The target is the UPF0235 protein NCTC11991_03287 from Legionella.

Here is its sequence: MIYLYPWYKQKDNGLILSLLIQPGAKCNQVVGAVGEELKIKIAAPSIEDKANMELVRYLSVLFKVPKSQIKIKRGLKSRHKIIEVIGCGVDALQWCKIKE

And here is our starting antibody Fv, with its heavy chain (HC) and light chain (LC) each numbered sequentially: VH: QVQLVESGGGVVRPGRSLRLSCAASGFDFSFKNMNWVRQAPGKGLEWVAYINSGGNTKYYRDSVKGRFTISRDDSKNTLYLQMNSLRTEDTAVYYCARFSWVSVGGNEYLQTIDVWGLGTTVTVSS VL: DIVMTQSPLSLSVTPGEPASISCRSSQSLLHEKGNNLLDWYLQKPGHSPQLLIYLASNRASGVPDRFSGSGSGTEYTLKISRVEAEDVGVYYCMQLLKTPLTFGQGTKLEIK

All the structures and binding effects we will see are predictions rather than measurements, and they may be mistaken.

Our first step makes two edits, HC F31W and HC S103R, and computed binding goes up. In CDR-H1, HC F31 lies against target W7, Y8, K9, I16, S18 and I82. Tryptophan covers nearly the same patch, trading I82 for L17, and its broader ring may suit this mostly strand surface. In CDR-H3, the new arginine just reaches target A33, where serine had no lasting contact. A salt bridge from HC D74 to target K9 is lost. We can't divide the credit, and both edits go into the running best.

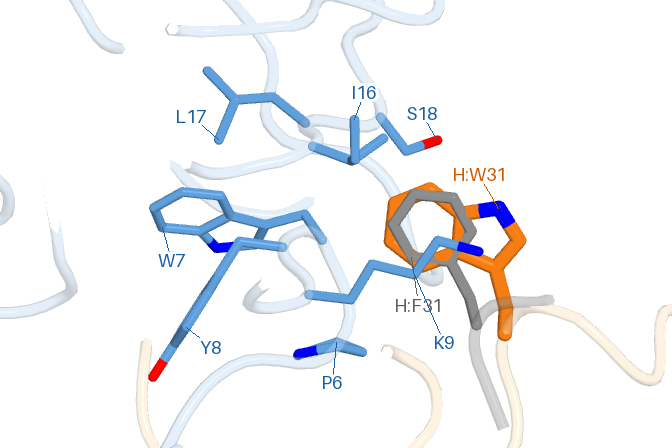
HC F31W beside target W7, Y8, K9, I16, L17 and S18, with the old side chain in gray, the new one in orange and the target in blue. Throughout, dashed lines are the polar contacts of just the one model drawn; some don't hold up in repeat predictions, and the text doesn't count them.

Next we try HC K32G with HC G54Y, a pair predicted to be severely damaging. HC K32 forms a salt bridge with target E36, while HC G54 grazes target K9 and Q10. The variant cannot be placed reliably, so we have no new contacts to read. Plausibly, glycine gives up a useful charge, or tyrosine is too bulky for its spot. We keep neither edit.

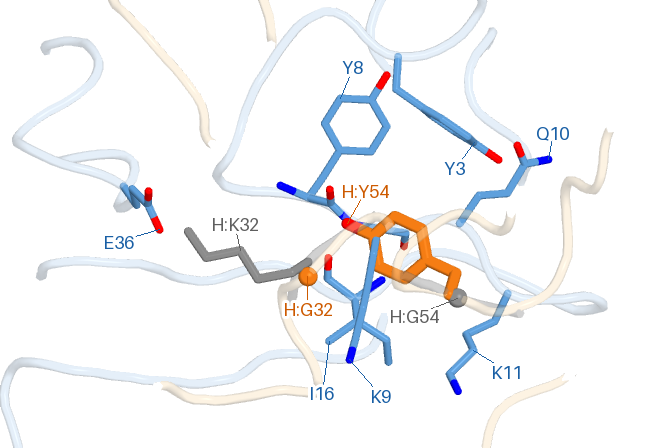
HC K32G and HC G54Y, laid onto the earlier design's pose, near target K9, Q10 and E36.

Now take HC Y109F together with LC L96K. This step is predicted to be beneficial. HC Y109 rests on target P6 and A33 and hydrogen-bonds to the backbone of G35. Phenylalanine lacks the hydroxyl and loses that bond, but keeps the packing and adds target Y5. In CDR-L3, lysine reaches target I2, which leucine did not steadily touch, perhaps using the hydrocarbon part of its longer side chain. Either gain could matter, and both edits are carried forward.

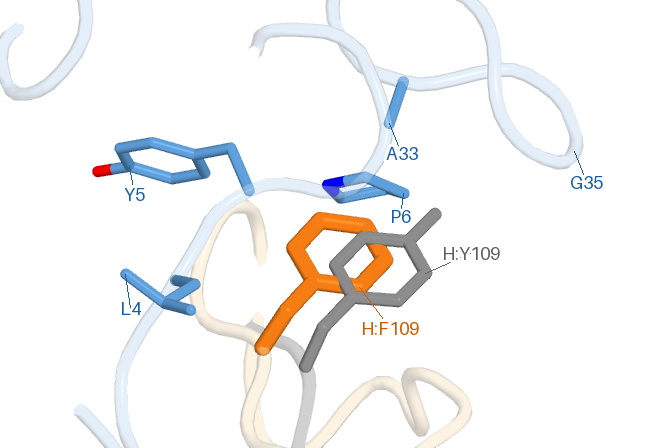
HC Y109F with target L4, Y5, P6, A33 and G35.

With HC W31F and HC N56S, computed binding goes down. The restored phenylalanine regains target I82 but leaves I16 and L17. HC S56 lies against target Q10 and K11 and bonds to the Q10 backbone, where asparagine only skimmed the surface. Even the salt bridge from HC D74 to target K9 returns. That these gains don't suffice suggests the tryptophan is valuable, although it is not tested alone. The running best stands.

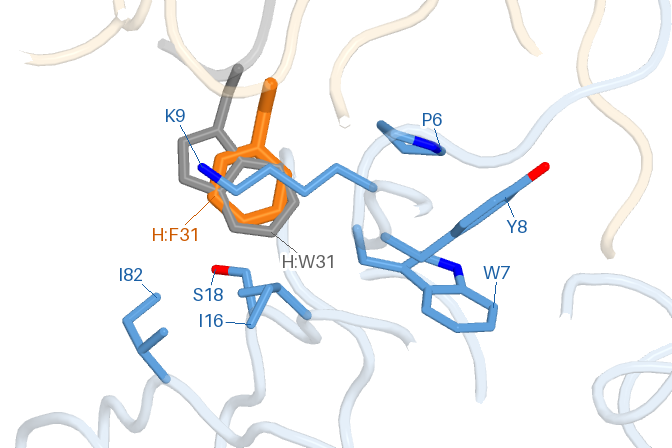
HC W31F among target W7, Y8, K9, I16, S18 and I82.

The following step pairs HC K32Y with LC K33N and is predicted to be strongly deleterious. Tyrosine only brushes target E36 and has no positive charge to sustain the salt bridge. In CDR-L1, the shorter asparagine loses the contact that lysine made with target Y3. Both replacements of HC K32 thus accompany a large loss, which points toward the charge pair, though each comes with another edit.

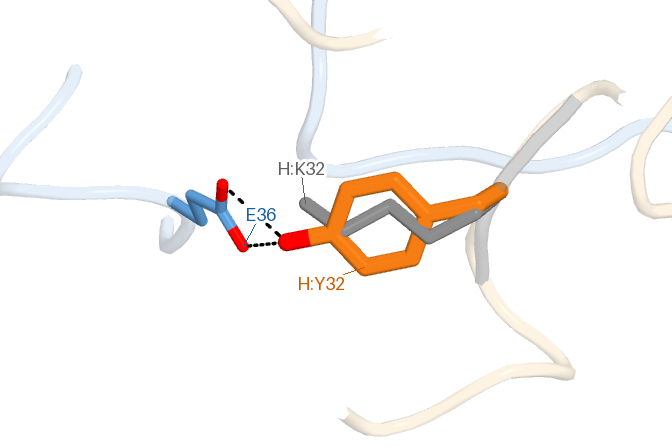
HC K32Y next to target E36.

What about HC S53R with HC D114E? The combination is predicted to be advantageous. In CDR-H2, HC S53 simply sits against target K9. Arginine keeps that contact and also hydrogen-bonds to the backbone of target Y5 and Y8, a job that suits a long side chain tipped with donors. HC R103 also settles onto target A33. HC position 114 has no stable contact before or after, so HC R53 is the likelier contributor, but both edits join the running best.

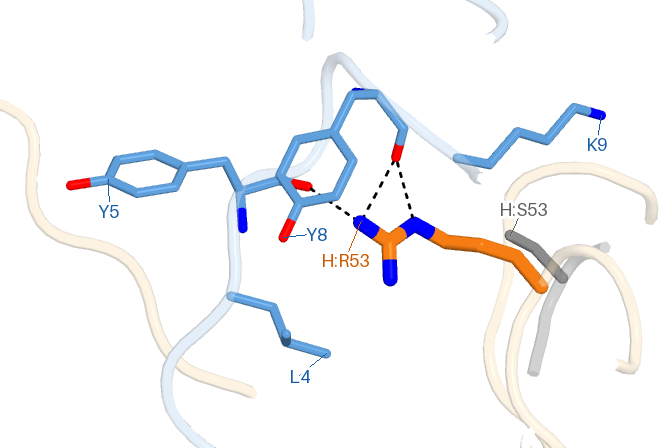
HC S53R with target L4, Y5, Y8 and K9.

From there we make HC Y50D and HC R103F, and computed binding falls. The ring of HC Y50 lies against target M1, which the small, charged aspartate hardly reaches. HC R103 touches target A33 and bonds to its backbone, whereas phenylalanine finds no steady partner. Elsewhere, HC N56 gains a hydrogen bond to target Q10, but HC F99 and HC Q111 lose contacts with target I2, and HC F109 leaves target Y5. The hold on the target's N-terminus seems to loosen, and we drop both edits.

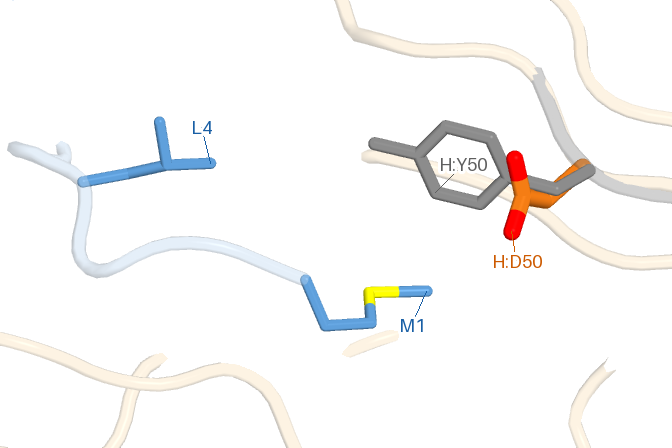
HC Y50D near target M1 and L4.

We turn to neighbours in CDR-H3, HC L110Y and HC Q111M. Computed binding goes down sharply. Leucine nestles against target I2 and Y3, and tyrosine holds neither. Glutamine bonds to the backbone of target M1 and pairs its own backbone with that of I2, while methionine merely grazes I2. HC W101 picks up target Y3, but HC Y50 and HC Y59 let go of target M1, and HC F99 of I2. This stretch of loop may help position the target's first residues for the rest of the site.

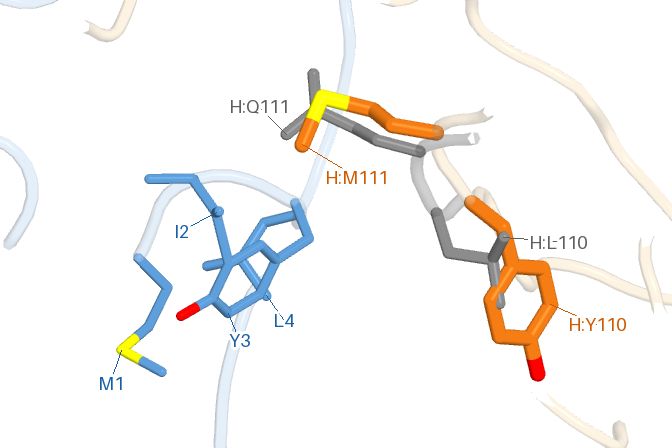
HC L110Y and HC Q111M alongside target M1, I2, Y3 and L4.

Then come HC R53S and HC R103S, which restore the starting serines and are predicted to be deleterious. HC S53 still meets target K9, but the bonds to the Y5 and Y8 backbone are gone, and HC S103 loses target A33. HC S30 also loses a hydrogen bond to target K9, and HC W101 leaves target E36. New packing on target K11 and M1 does not compensate. Since HC E114 stays in place, this supports keeping the arginines, without telling us which matters more.

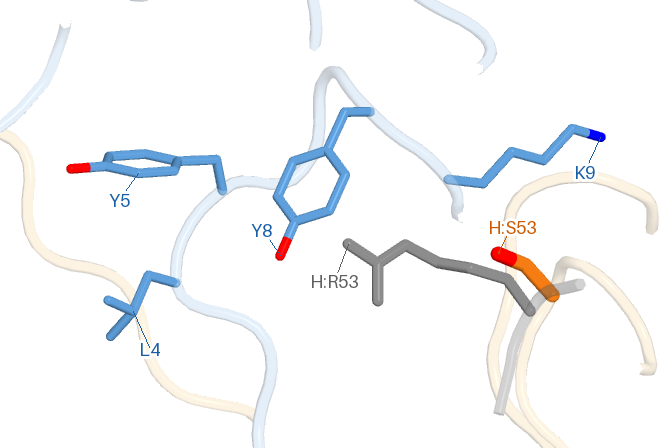
HC R53S with target L4, Y5, Y8 and K9.

Our next step, HC Y50S with HC R53G, is predicted to be highly damaging. Serine keeps only a glancing contact with target M1 in place of the ring's packing. Glycine loses the bonds to the backbone of target Y5 and Y8 and scarcely meets K9. HC W101 and HC R103 also stop packing against target E36 and A33, respectively. Small residues here appear unable to span the gap from CDR-H2 to the target.

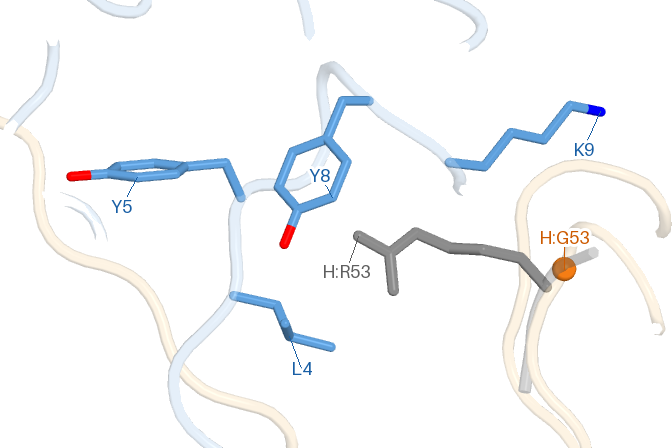
HC R53G facing target L4, Y5, Y8 and K9.

When we combine HC R103A with LC K33T, computed binding declines. Alanine loses arginine's hold on target A33, and threonine loses lysine's contact with target Y3. HC N56 gains a bond to target Q10, but HC Y50 and HC Y59 come away from target M1, and HC F109 loses its backbone pairing with target L4. Every substitute we have seen for HC R103 or LC K33 forfeits the contact, so long, flexible side chains may be what these positions need.

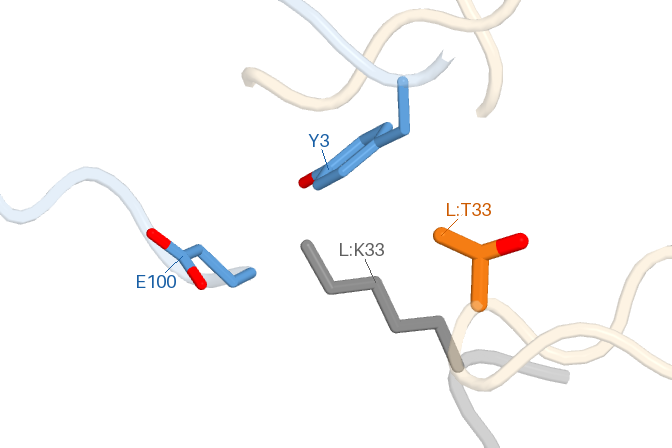
LC K33T with target Y3 and E100.

Consider now HC L110R and LC K96R, which together are predicted to be damaging. HC L110 touches target I2 and Y3, and LC K96 touches I2, but neither arginine makes a stable contact. Packing from HC Y50 to target M1 and from HC R103 to target A33 disappears, as does the bond from HC N107 to the A33 backbone. A broad, charged guanidinium group may be a poor match for this greasy patch, even as a replacement for lysine.

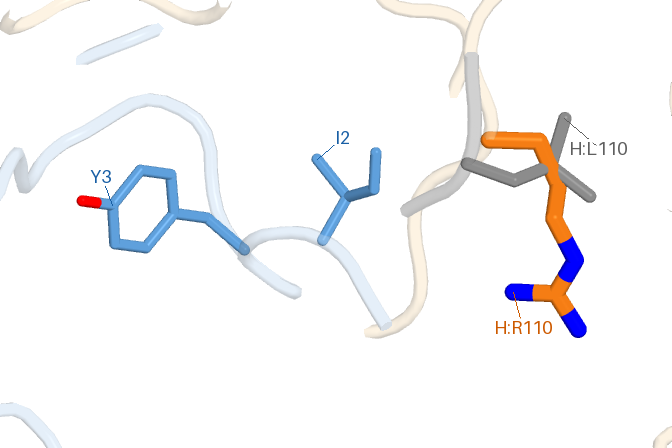
HC L110R beside target I2 and Y3.

With HC W31E and HC N107M, computed binding drops steeply. In the running best, HC W31 covers the patch around target W7 and I16, and HC N107 bonds to the backbone of target A33. No dependable arrangement emerges for the variant, so we can only reason from chemistry. Glutamate puts a charge where a large ring was, and methionine lacks asparagine's hydrogen-bonding amide.

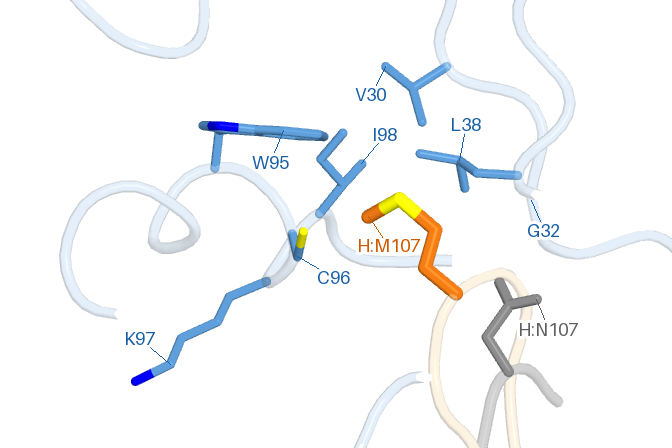
HC N107M with target V30, G32, L38 and W95 through I98.

HC S30Q and HC W31L come next, and they are predicted to be strongly deleterious. HC S30 hydrogen-bonds with target K9 through both backbone and side chain, right beside the tryptophan's patch. The variant's placement is too uncertain to give us contacts. Leucine is hydrophobic but offers much less flat surface than tryptophan, and glutamine may be too long to bond as serine does.

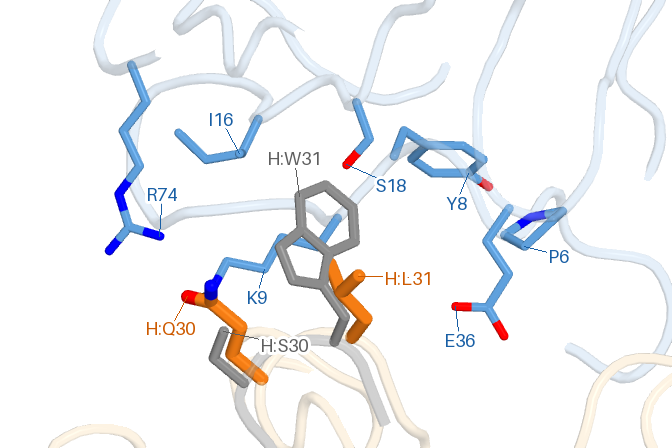
HC S30Q and HC W31L near target Y8, K9, I16 and S18.

Now we pair HC S30M with HC L110V, and computed binding goes down by a wide margin. Methionine loses serine's hydrogen bonds and only brushes target K9. Valine keeps leucine's contacts with target I2 and Y3, yet the neighbouring HC F109 loses its backbone bond to target L4. The cost may come from the missing bonds to K9, from the branched valine shifting the loop, or from both.

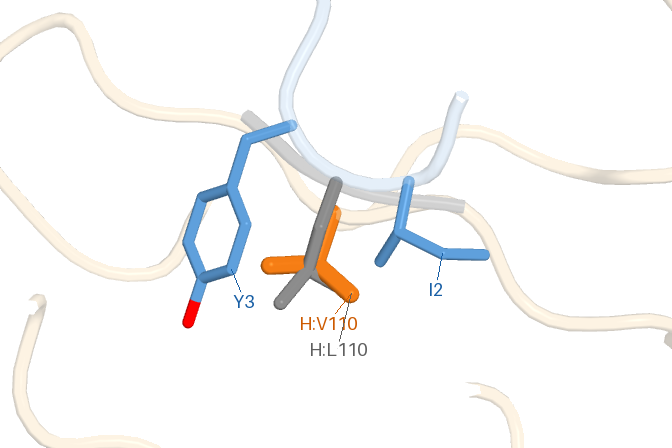
HC L110V against target I2 and Y3.

Another step brings HC W31N and HC R53Y, and is predicted to be very damaging. It replaces both the ring that lies across the target's strands and the arginine that bonds to the backbone of target Y5 and Y8. There is no trustworthy model of the resulting complex. Presumably asparagine is too small and polar for the patch, and a rigid tyrosine cannot copy arginine's bonding.

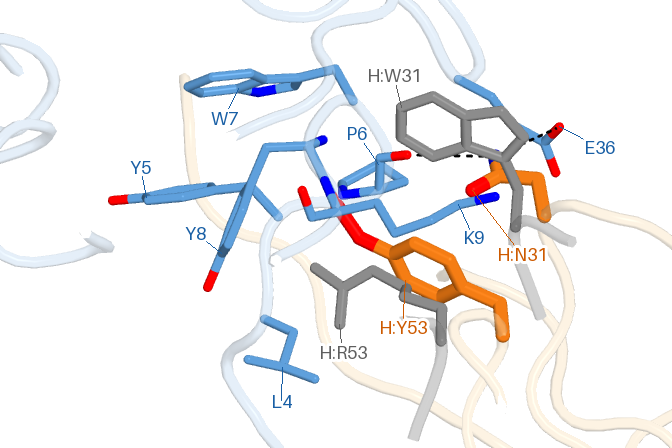
HC W31N and HC R53Y with target L4 through K9 and E36.

Let's look at HC N33F with LC E32H. Computed binding falls a long way. Phenylalanine packs against target L4, which asparagine only grazed, while LC position 32 has no lasting contact in either form. But HC Y59 loses target M1, HC F99 loses target I2, and HC Q111 no longer pairs with the I2 backbone. The added ring may win its own contact by displacing the target's N-terminus.

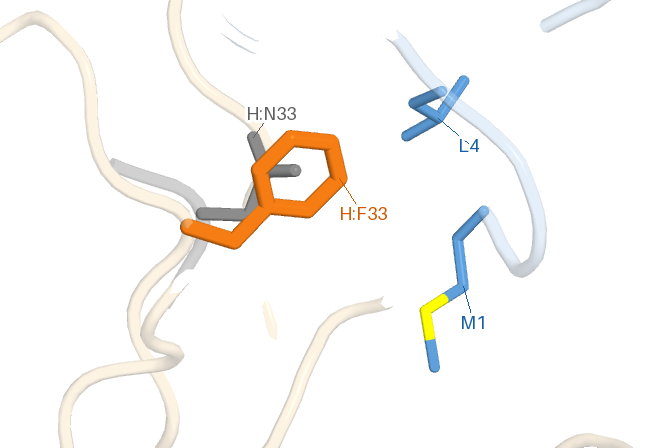
HC N33F beside target M1 and L4.

We also try HC W31L with HC W101Y, a step predicted to be severely deleterious. HC W31 covers its strand patch, and HC W101 lies against target L4, Y5, P6 and E36. With both made smaller, the binder has no well-defined position on the target, so contacts cannot tell us which edit is responsible. Lost packing surface is a reasonable guess, and the running best is unchanged.

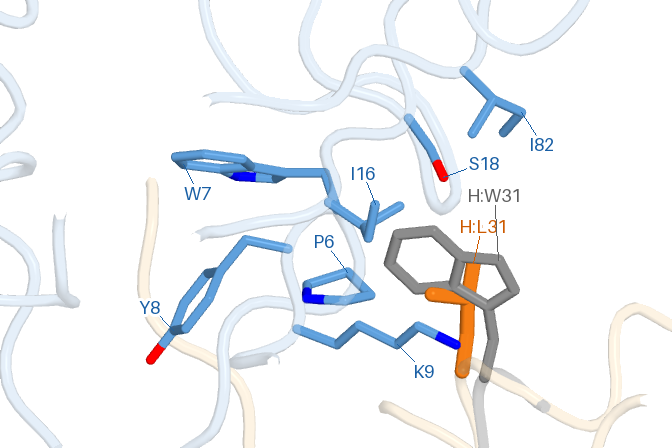
HC W31L among target W7, Y8, K9, I16, S18 and I82.

The best design overall, then, carries HC F31W, HC S53R, HC S103R, HC Y109F, HC D114E and LC L96K. It is predicted to bind far better than the start, and its interface is modelled with confidence.

Here is its sequence: VH: QVQLVESGGGVVRPGRSLRLSCAASGFDFSWKNMNWVRQAPGKGLEWVAYINRGGNTKYYRDSVKGRFTISRDDSKNTLYLQMNSLRTEDTAVYYCARFSWVRVGGNEFLQTIEVWGLGTTVTVSS VL: DIVMTQSPLSLSVTPGEPASISCRSSQSLLHEKGNNLLDWYLQKPGHSPQLLIYLASNRASGVPDRFSGSGSGTEYTLKISRVEAEDVGVYYCMQKLKTPLTFGQGTKLEIK

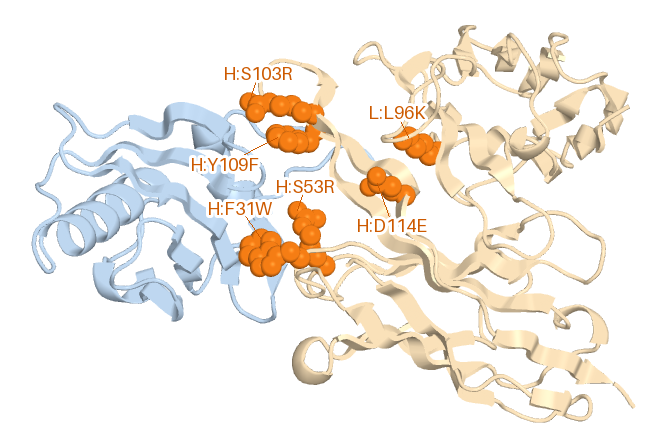
The whole final complex, with the target in pale blue, the binder in pale orange and the side chains that differ from the start as orange spheres.

So what does this target want? Because the edits come in pairs, preferences at single positions remain inferences. On the patch formed by target W7 to K9 and I16 to S18, the predictions favor a large aromatic residue at HC 31, with tryptophan faring best. Around it they favor specific polar partners: HC S30 for target K9, the positive HC K32 for target E36, and the long HC R53 for the backbone of target Y5 and Y8.

They also favor a close fit around the target's N-terminal loop. HC Y50 and HC Y59 meet target M1, while HC L110, LC K96 and LC K33 cover target I2 and Y3 between them. The rings of HC W101 and HC F109 lie on target Y5 and P6, and HC F109 and HC Q111 pair with the target's backbone. Nearby, the hydrogen-bond donors HC R103 and HC N107 hold the backbone of target A33.

The predictions argue against shrinking HC 31, 50 or 53, lengthening HC 30, removing the charge at HC 32, adding bulk at HC 33 or replacing the leucine at HC 110. Above all, they favor designs that add contacts while keeping the grip on the target's N-terminus intact.